# Tuning a nanobody against a Bacteroidales lipoprotein

The target was a lipoprotein from Bacteroidales, or possibly one domain of it. The binding site lay mostly on beta strands and partly on neighbouring loops, with aromatic side chains interspersed among acidic and polar ones.

Target sequence: MKETEFSIYTKWIFVLLTIFNLQACEIEWDDDRPRYPGEATDMLCYKIWSDTFRNNQGFTVTQELRFWADGYGEETLRTVYPDRTQIETFPFEWRWNSYHYDALIWRYRDGAETYFDQLRLDFSTLSGRFGPDSVTFYNMGRF

Starting nanobody: EVQLVESGGGVVQPGGSLRLSCVASRIIFDINLMAWYRQTPGNQRDWLATIFFRDRTSYADSVKGRFTVSRDNAKNTVYLQMNSLRPEDTALYYCRDWNDDYWGQGTLVTVSS

Modelled complex:
């Protein structure tokens, strides 16, 4: 009787935990959105997140973000000038700045911090805000 | 060799304002990550503010809300607008391009009554 009640209680706890995880999978507003905390990190990490734009001087810039699961990251800027291409890499340390994986913070060696807020992540895109600016990065493959 | 020249320092009263300039003499690239530092005698240089590409900015807590970093890439110049200055802001102020390991002589800011 007590063992049967404990077994039923344990099964209900397990079922509730399973239902909670599966309920996240039934939210259809983002098909590739992460459904578990570890899934967000797996989607973020070891991908080349790329955005290409023109800077204020009219040159083409490609910004690439790379995240390692240990909290290391790199920002690479590739600027195409008429006579050369400049490549600059800025290492940083990063972490989730939200329990809901909707914000990142990363810190450069000089102490500067960047907040990437209102983050939406799926298999193909990483989007959010750097202060007032909305930015979308596209997954260009694994590294 | 690239040279960074800080200017705009001076003597001001508490609550006053100054705008510092950092001009790069031979930069032929965009200034993508430029930072301001300050130093008092006998201490390490303290980071104050960084400006990134797309004009993203980051500030140390000690200056947040009082200092604003900006740039004009056409002039190869980064600015530090300092408002509501306090005596503890008295220091030599330096700028540094993240990709260049050069320190200039700095520009002195003195905040005193």
């Amino acid at each position: 009787m007590k063992e049967t009640e404990f077994s039923i209680y344990t099964k209900w706890i397990f079922v509730l935990l399973t239902i909670f995880n599966l309920q996240a999978c039934e939210i259809e507003w983002d098909d590739d959105r992460p459904r578990y905390p570890g899934e967000a990190t797996d989607m973020l990490c070891y991908k080349i997140w790329s955005d290409t734009f023109r800077n204020n001087q009219g040159f083409t810039v490609t910004q690439e973000l790379r995240f390692w699961a240990d909290g290391y990251g790199e920002e690479t800027l590739r600027t195409v000038y008429p006579d050369r291409t400049q490549i600059e890499t800025f290492p940083f340390e990063w972490r989730w700045n939200s329990y809901h994986y909707d914000a990142l913070i990363w810190r450069y060696r000089d102490g500067a911090e960047t907040y990437f807020d209102q983050l939406r992540l799926d298999f193909s895109t990483l989007s959010g805000r750097f202060g007032p600016d909305s930015v979308t990065f596209y997954n260009m493959g694994r590294f | 060799e690239v040279q960074l020249v800080e200017s705009g320092g001076g003597v001001v009263q508490p609550g006053g304002s100054l705008r510092l300039s950092c001009v790069a003499s031979r930069i032929i690239f965009d200034i993508n990550l430029m930072a301001w530092y300050r130093q008092t005698p006998g201490n390490q240089r303290d980071w104050l503010a960084t400006i990134f590409f797309r004009d993203r900015t980051s500030y140390a807590d000690s200056v947040k809300g009082r200092f604003t970093v900006s740039r004009d890439n056409a002039k190869n110049t980064v600015y530090l607008q300092m408002n509501s200055l306090r005596p503890e802001d008295t220091a030599l102020y330096y700028c540094r391009d993240w990709n260049d390991d050069y320190w200039g002589q700095g520009t002195l800011v003195t905040v005193s009554s």

All structures and outcomes here came from computer prediction and may not match real binding. Residues are numbered sequentially along each chain, without an antibody numbering scheme. Each round applied one or more swaps to the incumbent, the best nanobody so far.

Round 1. With Phe53Tyr/Arg56Gly/Trp98Leu, predicted association was strongly disfavored relative to the starting design. In CDR2, the binder's Phe53 had rested against target Phe53, Gln63, Glu75 and Leu77, while Arg56 formed a salt bridge with target Glu75. In CDR3, Trp98 had touched target Phe90 and Arg109. Glycine cannot supply that salt bridge, but the variant had no reliable pose and no single swap could be blamed.

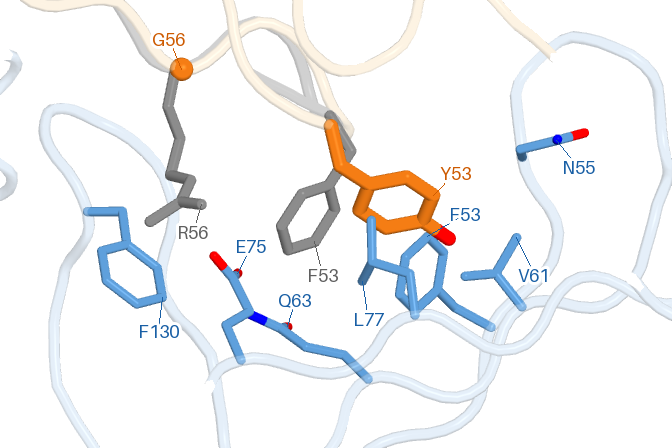
Phe53Tyr/Arg56Gly laid onto the earlier pose near target Phe53, Glu75 and Phe130, with old side chains gray, new ones orange and target residues blue. The close-ups each come from a single predicted structure, whose polar contacts are dashed; some don't hold up in repeat predictions, and the text doesn't count them.

Round 2. Grafting Asp30Leu onto the incumbent loosened its predicted grip. This CDR1 aspartate had hydrogen-bonded to target Tyr81 through its backbone, and with leucine the binder could not be placed with confidence. Leucine has the same backbone groups, so that bond alone did not explain the setback; the position may prefer a polar side chain.

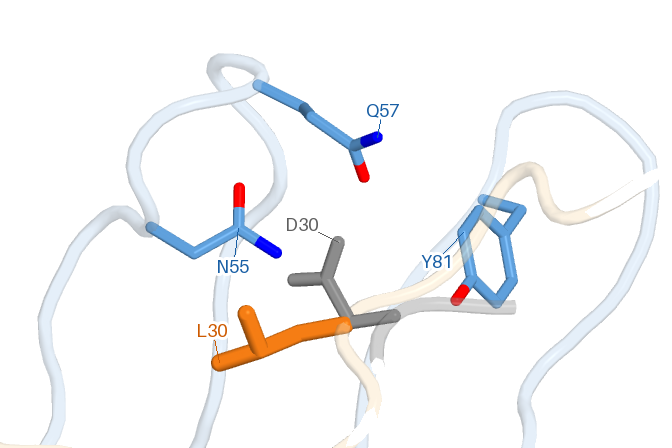
Asp30Leu beside target Asn55, Gln57 and Tyr81.

Round 3. With Leu33Phe, recognition of the target was expected to improve. The CDR1 leucine had leaned on target Phe90 and Tyr108, and phenylalanine kept both while also reaching target Glu75. A flat ring plausibly suited these aromatic neighbours better. Nearby, the hydrogen bond to target Asp110 passed from the binder's Thr50 to its framework Tyr37. This design became the incumbent.

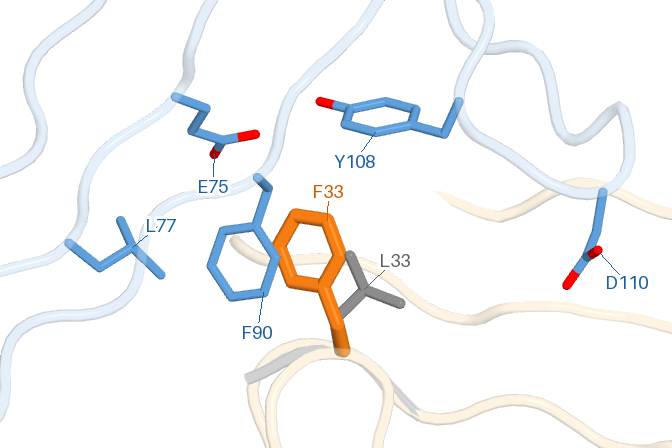
Leu33Phe among target Glu75, Phe90 and Tyr108.

Round 4. In the model, Ile28Leu/Phe29Ser/Asn99Lys appeared to leave the binder worse at binding. In CDR3, Lys99 kept the asparagine's contact with target Phe90 and added a salt bridge to target Glu88. In CDR1, however, Leu28 lost the backbone hydrogen bond to target Arg84, and Ser29, like the phenylalanine before it, only grazed the surface. The binder's Arg54 also lost a salt bridge to target Asp133. The new charge pair was evidently not enough.

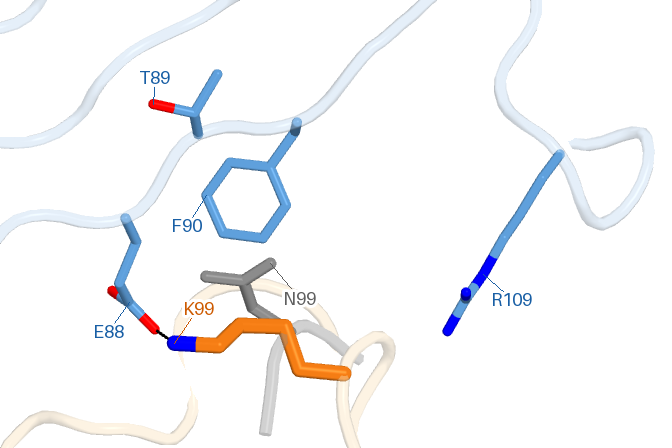
Asn99Lys near target Glu88 and Phe90.

Round 5. Under Phe53Leu, the modelled interaction was disfavored. Leucine still met target Phe53, Gln63 and Leu77 but no longer reached Val61. The rest of CDR2 suffered too, as Arg54, Asp55 and Arg56 lost contacts with target Asp133, Pro132 and Tyr108, respectively. In this loop, the ring may have helped position its neighbours.

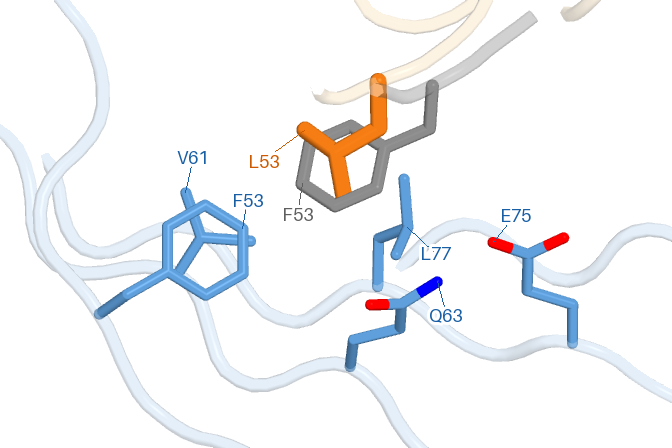
Phe53Leu facing target Phe53, Val61, Gln63 and Leu77.

Round 6. For the binder carrying Asp30Asn/Phe52Leu/Phe53Val, predicted association was favored over the incumbent. Asn30 kept the backbone bond to target Tyr81 and lay against that residue, shedding a negative charge near an acidic surface. In CDR2, Leu52 held target Tyr108 but gave up Ala112 and Thr114, while Val53 retained only target Phe53 and Leu77. The neighbouring contacts lost in round 5 vanished again, so their loss alone could not explain that result. This time the binder's Asp55 gained a hydrogen bond to target Asn56, and its Thr50 and Asn73 met target Ala112 and Gln57. Smaller side chains may have let the binder settle differently, though no swap could be credited alone. All three were carried forward.

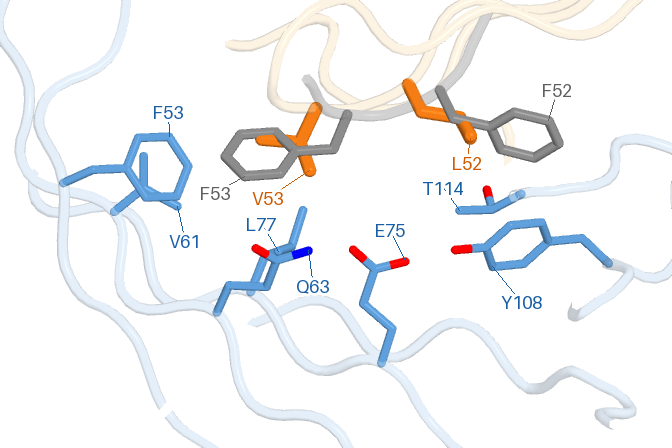
Phe52Leu/Phe53Val near target Phe53, Leu77 and Tyr108.

Round 7. Adding Phe33Tyr/Arg54Lys/Arg56Ala greatly weakened the computed grip. Tyr33 stayed on target Phe90 and Tyr108, and Lys54 reproduced the arginine's contacts, including its salt bridge to target Asp51. Ala56 still touched target Phe130 but lost the salt bridge to Glu75 and the hydrogen bond to Thr114. That made position 56 the likeliest culprit, although the binder's Asp55 also let go of target Asn56.

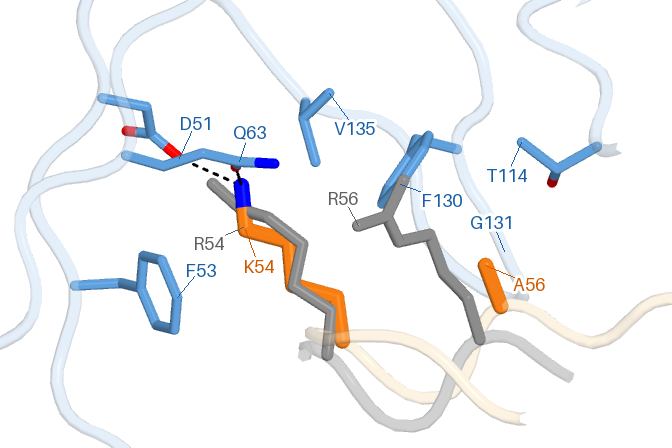
Arg54Lys/Arg56Ala near target Asp51, Thr114 and Phe130.

Round 8. With Asn30Met/Phe33Trp/Ser58Arg, recognition was predicted to deteriorate sharply. Asn30 had sat against target Tyr81, Phe33 against target Phe90, Tyr108 and Asp110, and Ser58 in CDR2 had hydrogen-bonded to the backbone of target Glu113. Every replacement was larger, so crowding was a possible cause, but no dependable pose emerged to confirm it.

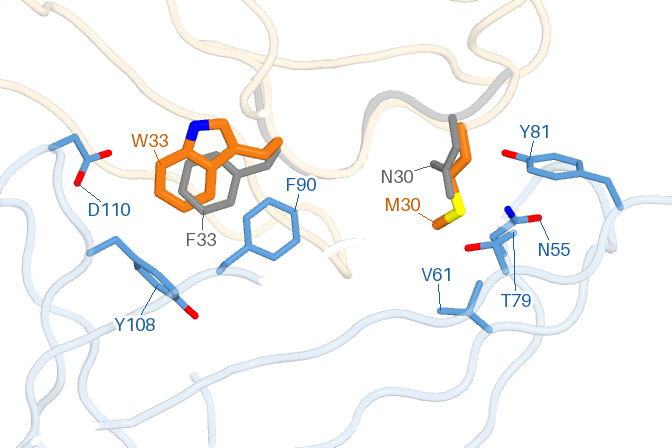
Asn30Met/Phe33Trp near target Tyr81, Phe90 and Tyr108.

Round 9. Asp55Tyr appeared to make the modelled binder much worse at engaging the target. The aspartate's hydrogen bond to target Asn56 disappeared, with tyrosine only brushing that residue, and the binder's Arg54 slipped off target Phe130. This lone swap suggested that a short polar side chain fitted here far better than a bulky ring.

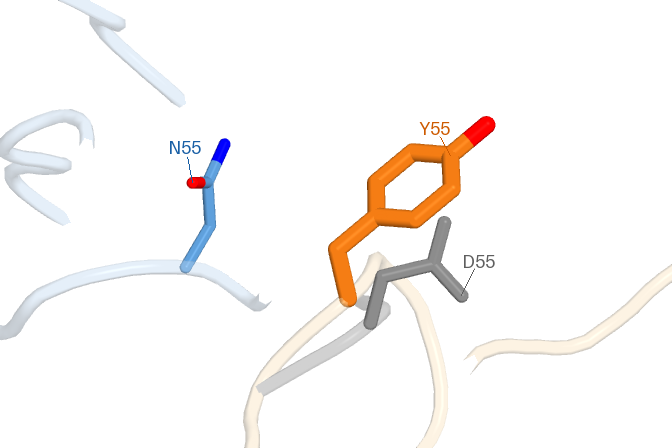
Asp55Tyr near target Asn55, with the old binder laid onto the new pose.

Round 10. Under Phe29Pro/Ile31Leu/Trp98Pro, the predicted interaction was favored. Pro29 traded contact with target Tyr81 for a backbone hydrogen bond to target Gln57. Leu31 also bonded to Gln57 through its backbone and nestled against it, where isoleucine had found no lasting partner. The binder's Ile28 gained target Phe59 and Pro82. Meanwhile, Pro98 gave up nearly all the tryptophan's contacts with target Phe90, Tyr108, Arg109 and Asp110. A reshaped CDR1, perhaps stiffened by proline, may have outweighed that loss. The three swaps entered the incumbent together.

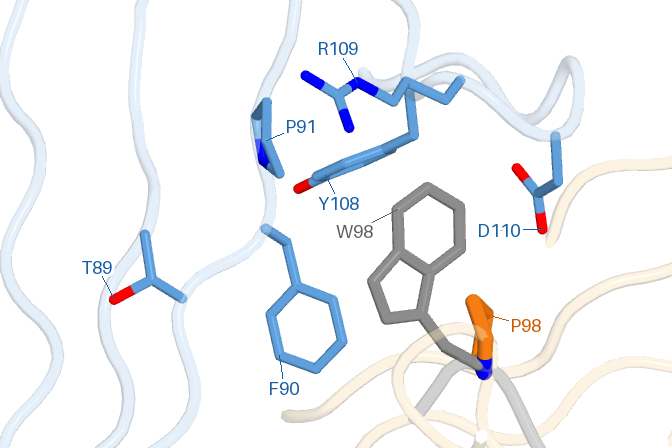
Trp98Pro near target Phe90, Tyr108, Arg109 and Asp110.

Round 11. For the binder carrying Ile28Thr, computed association was on par with the incumbent. Threonine, branched like isoleucine, kept target Phe59, Pro82 and the backbone bond to Arg84. It lost target Tyr81 but added a side-chain hydrogen bond to Arg84, apparently an even trade. The incumbent kept Ile28.

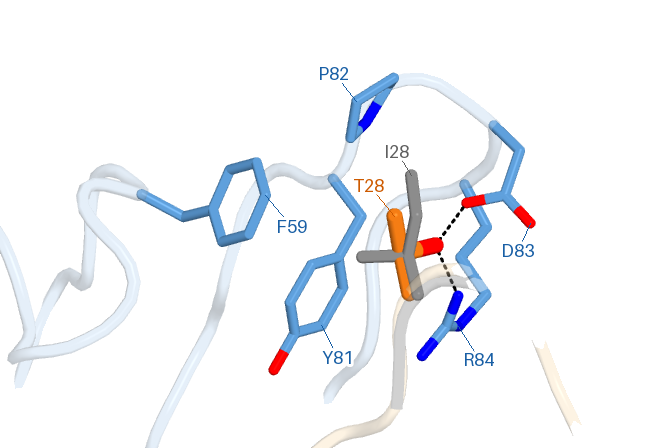
Ile28Thr among target Phe59, Tyr81, Pro82 and Arg84.

Round 12. Introducing Leu31Met/Val53Arg/Arg54Lys badly loosened the predicted grip and left the pose uncertain. Leu31 had held target Gln57, and Arg54 had paired with target Asp51. Methionine and lysine were fairly conservative replacements, whereas Arg53 put a long, charged side chain where valine had met the hydrophobic target Phe53 and Leu77. That mismatch was a reasonable but unproven suspect.

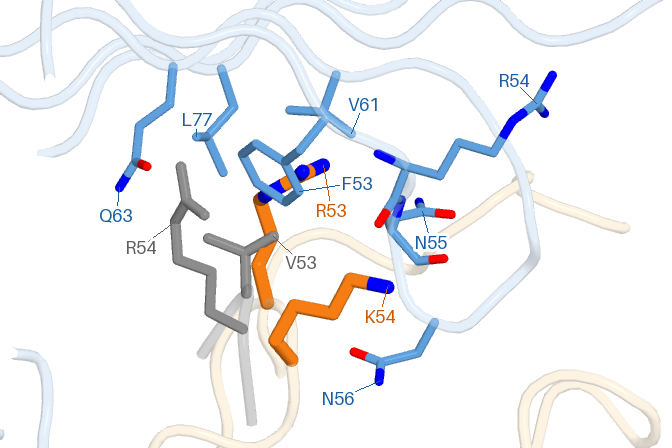
Val53Arg/Arg54Lys laid onto the earlier pose near target Phe53, Gln63 and Leu77.

Round 13. With Phe33Tyr alone, recognition was expected to stay about the same. The ring remained on target Phe90 and Tyr108 and gained a hydrogen bond to target Asp110, while the binder's Arg56 lost its packing against target Thr114. The hydroxyl seemed tolerated, which pointed to the CDR2 swaps as the trouble in round 7. Phe33 stayed.

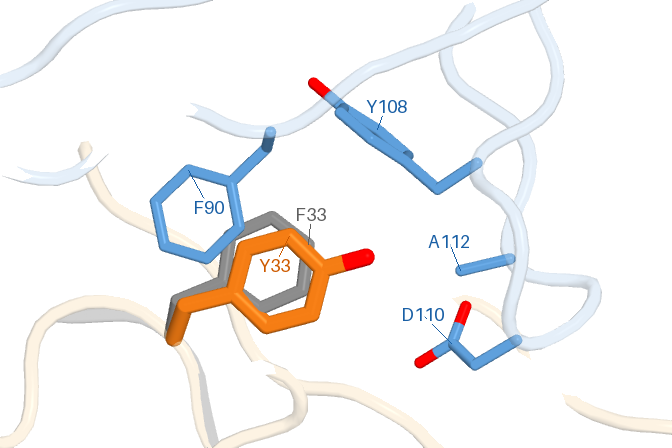
Phe33Tyr beside target Phe90, Tyr108 and Asp110.

Round 14. In the model, Pro29Lys/Ala35Trp/Asp55Tyr left the binder far worse at binding. Trp35 reached target Tyr108 and Ala112, where alanine had only skimmed Asp110. But Lys29 lost the backbone bond to target Gln57, Tyr55 lost hold of target Asn56, and the binder's Ile28 came away from target Phe59, Pro82 and Arg84. Asp55Tyr had been damaging by itself, so the other swaps were hard to judge.

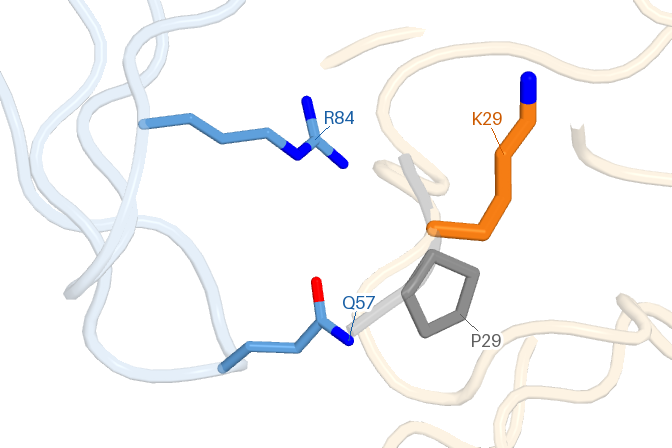
Pro29Lys near target Gln57 and Arg84.

Round 15. Under Asp55Asn/Ser58Ala/Asp97Asn, the modelled interaction was essentially unaffected. Asn55 preserved the hydrogen bond to target Asn56, suggesting that this position did not need a charge. Ala58 stayed against target Ala112 but lost the bond to Glu113. In CDR3, Asn97 replaced a like-charge encounter with target Glu88 by a hydrogen bond. Gain and loss may have cancelled, and the incumbent stood.

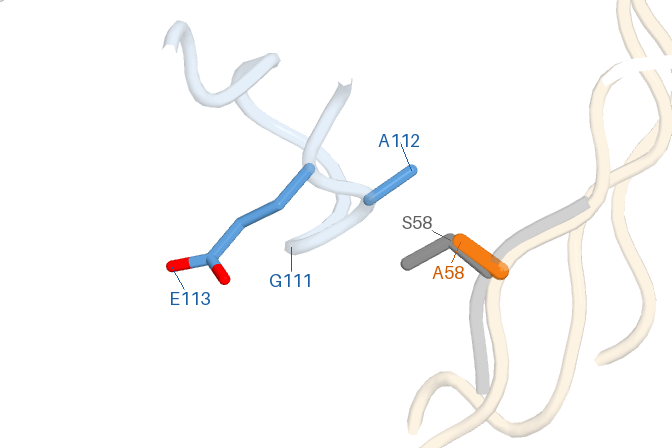
Ser58Ala beside target Gly111, Ala112 and Glu113.

Round 16. With Asn30Thr/Asp55Leu/Asn99Trp, predicted association was heavily disfavored relative to the incumbent. Asn30 had by now been hydrogen-bonding to target Tyr81 and Glu88, which threonine hardly reached. Leu55 touched target Asn56 without bonding to it, and the binder's Arg71 lost its bond there too. Trp99 spread over target Phe90, Pro91 and Arg109 but gave up a hydrogen bond to the backbone of Thr89. Extra packing apparently could not replace these polar links.

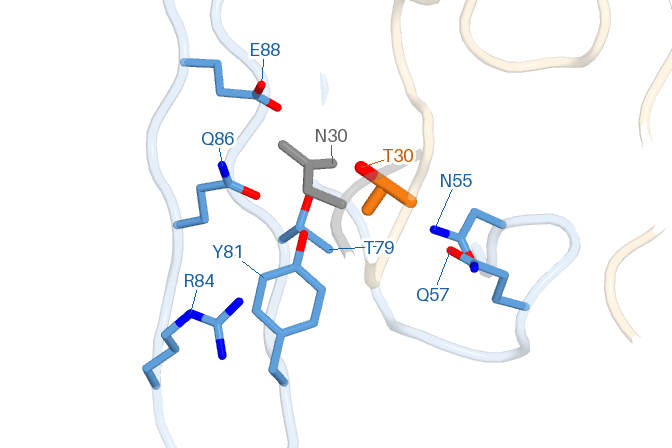
Asn30Thr near target Tyr81, Gln86 and Glu88.

Round 17. Grafting on Pro29Ile/Arg54Ala/Ser58Asn sharply weakened the predicted grip, and no trustworthy pose was found. Pro29 and Ser58 had bonded to target Gln57 and Glu113. Arg54 had done much more, pairing with target Asp51, hydrogen-bonding to Gln63 and lying across Phe53, Phe130 and Val135. Alanine has neither the charge nor the reach for that job, making it a plausible contributor.

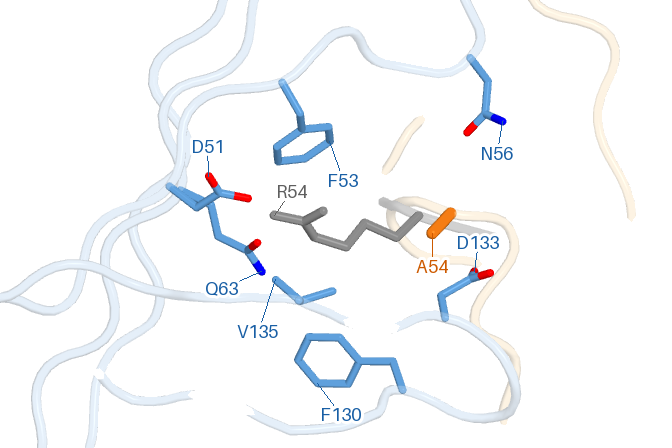
Arg54Ala laid onto the earlier pose near target Asp51, Phe53, Gln63 and Phe130.

Round 18. With Leu31Gln/Phe33Asp/Arg54Gly, computed recognition deteriorated severely and the binder adopted a different pose. Asp33 found no stable partner, while Gln31 left target Gln57 for the ring's former neighbours, target Phe90 and Tyr108. Gly54 lacked the salt bridge to target Asp51 and made only glancing contacts. Removing both the ring and the arginine probably left too little to hold the original orientation.

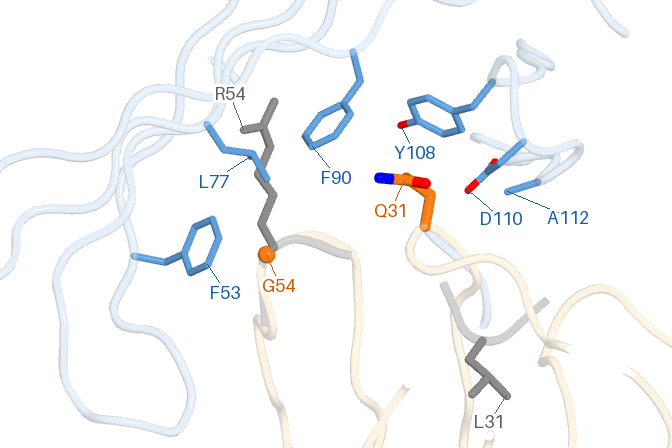
Leu31Gln/Arg54Gly near target Phe53, Leu77, Phe90 and Tyr108, with the old binder laid onto the new pose.

The best design overall came from round 10 and carried Phe29Pro/Asp30Asn/Ile31Leu/Leu33Phe/Phe52Leu/Phe53Val/Trp98Pro. It was predicted to bind far better than the start, with a confidently modelled interface.

Final nanobody: EVQLVESGGGVVQPGGSLRLSCVASRIIPNLNFMAWYRQTPGNQRDWLATILVRDRTSYADSVKGRFTVSRDNAKNTVYLQMNSLRPEDTALYYCRDPNDDYWGQGTLVTVSS

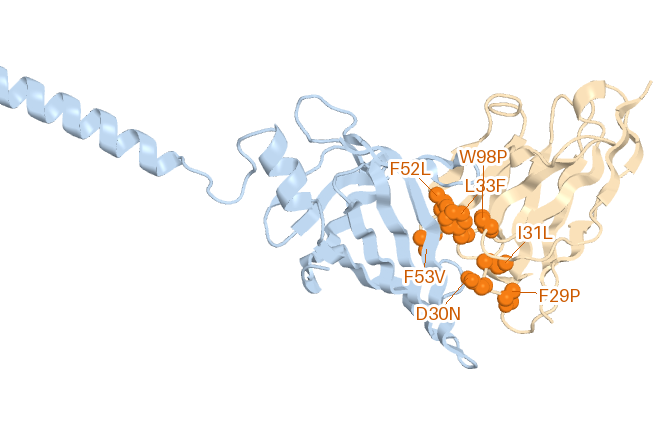
The final complex, with the target pale blue, the binder pale orange and side chains that differ from the start as orange spheres.

The predictions favored an interface carried mainly by CDR1 and CDR2, supported by framework contacts around target Asn56 and Asp110. In CDR1, they favored phenylalanine or tyrosine at 33 against target Phe90 and Tyr108, asparagine at 30 beside target Tyr81 and Glu88, and isoleucine or threonine at 28. Pro29 and Leu31, which arrived together, held target Gln57 through their backbones.

In CDR2, the preferred design had modest hydrophobic side chains at 52 and 53, although shrinking 53 to leucine alone hurt. Aspartate or asparagine at 55 suited target Asn56. Arginines at 54 and 56 paired with target Asp51 and Glu75; every variant replacing either fared far worse, though always alongside other swaps. The predictions argued against losing those arginines, putting large hydrophobic residues at 30 or 55, or sacrificing these polar contacts for extra bulk elsewhere.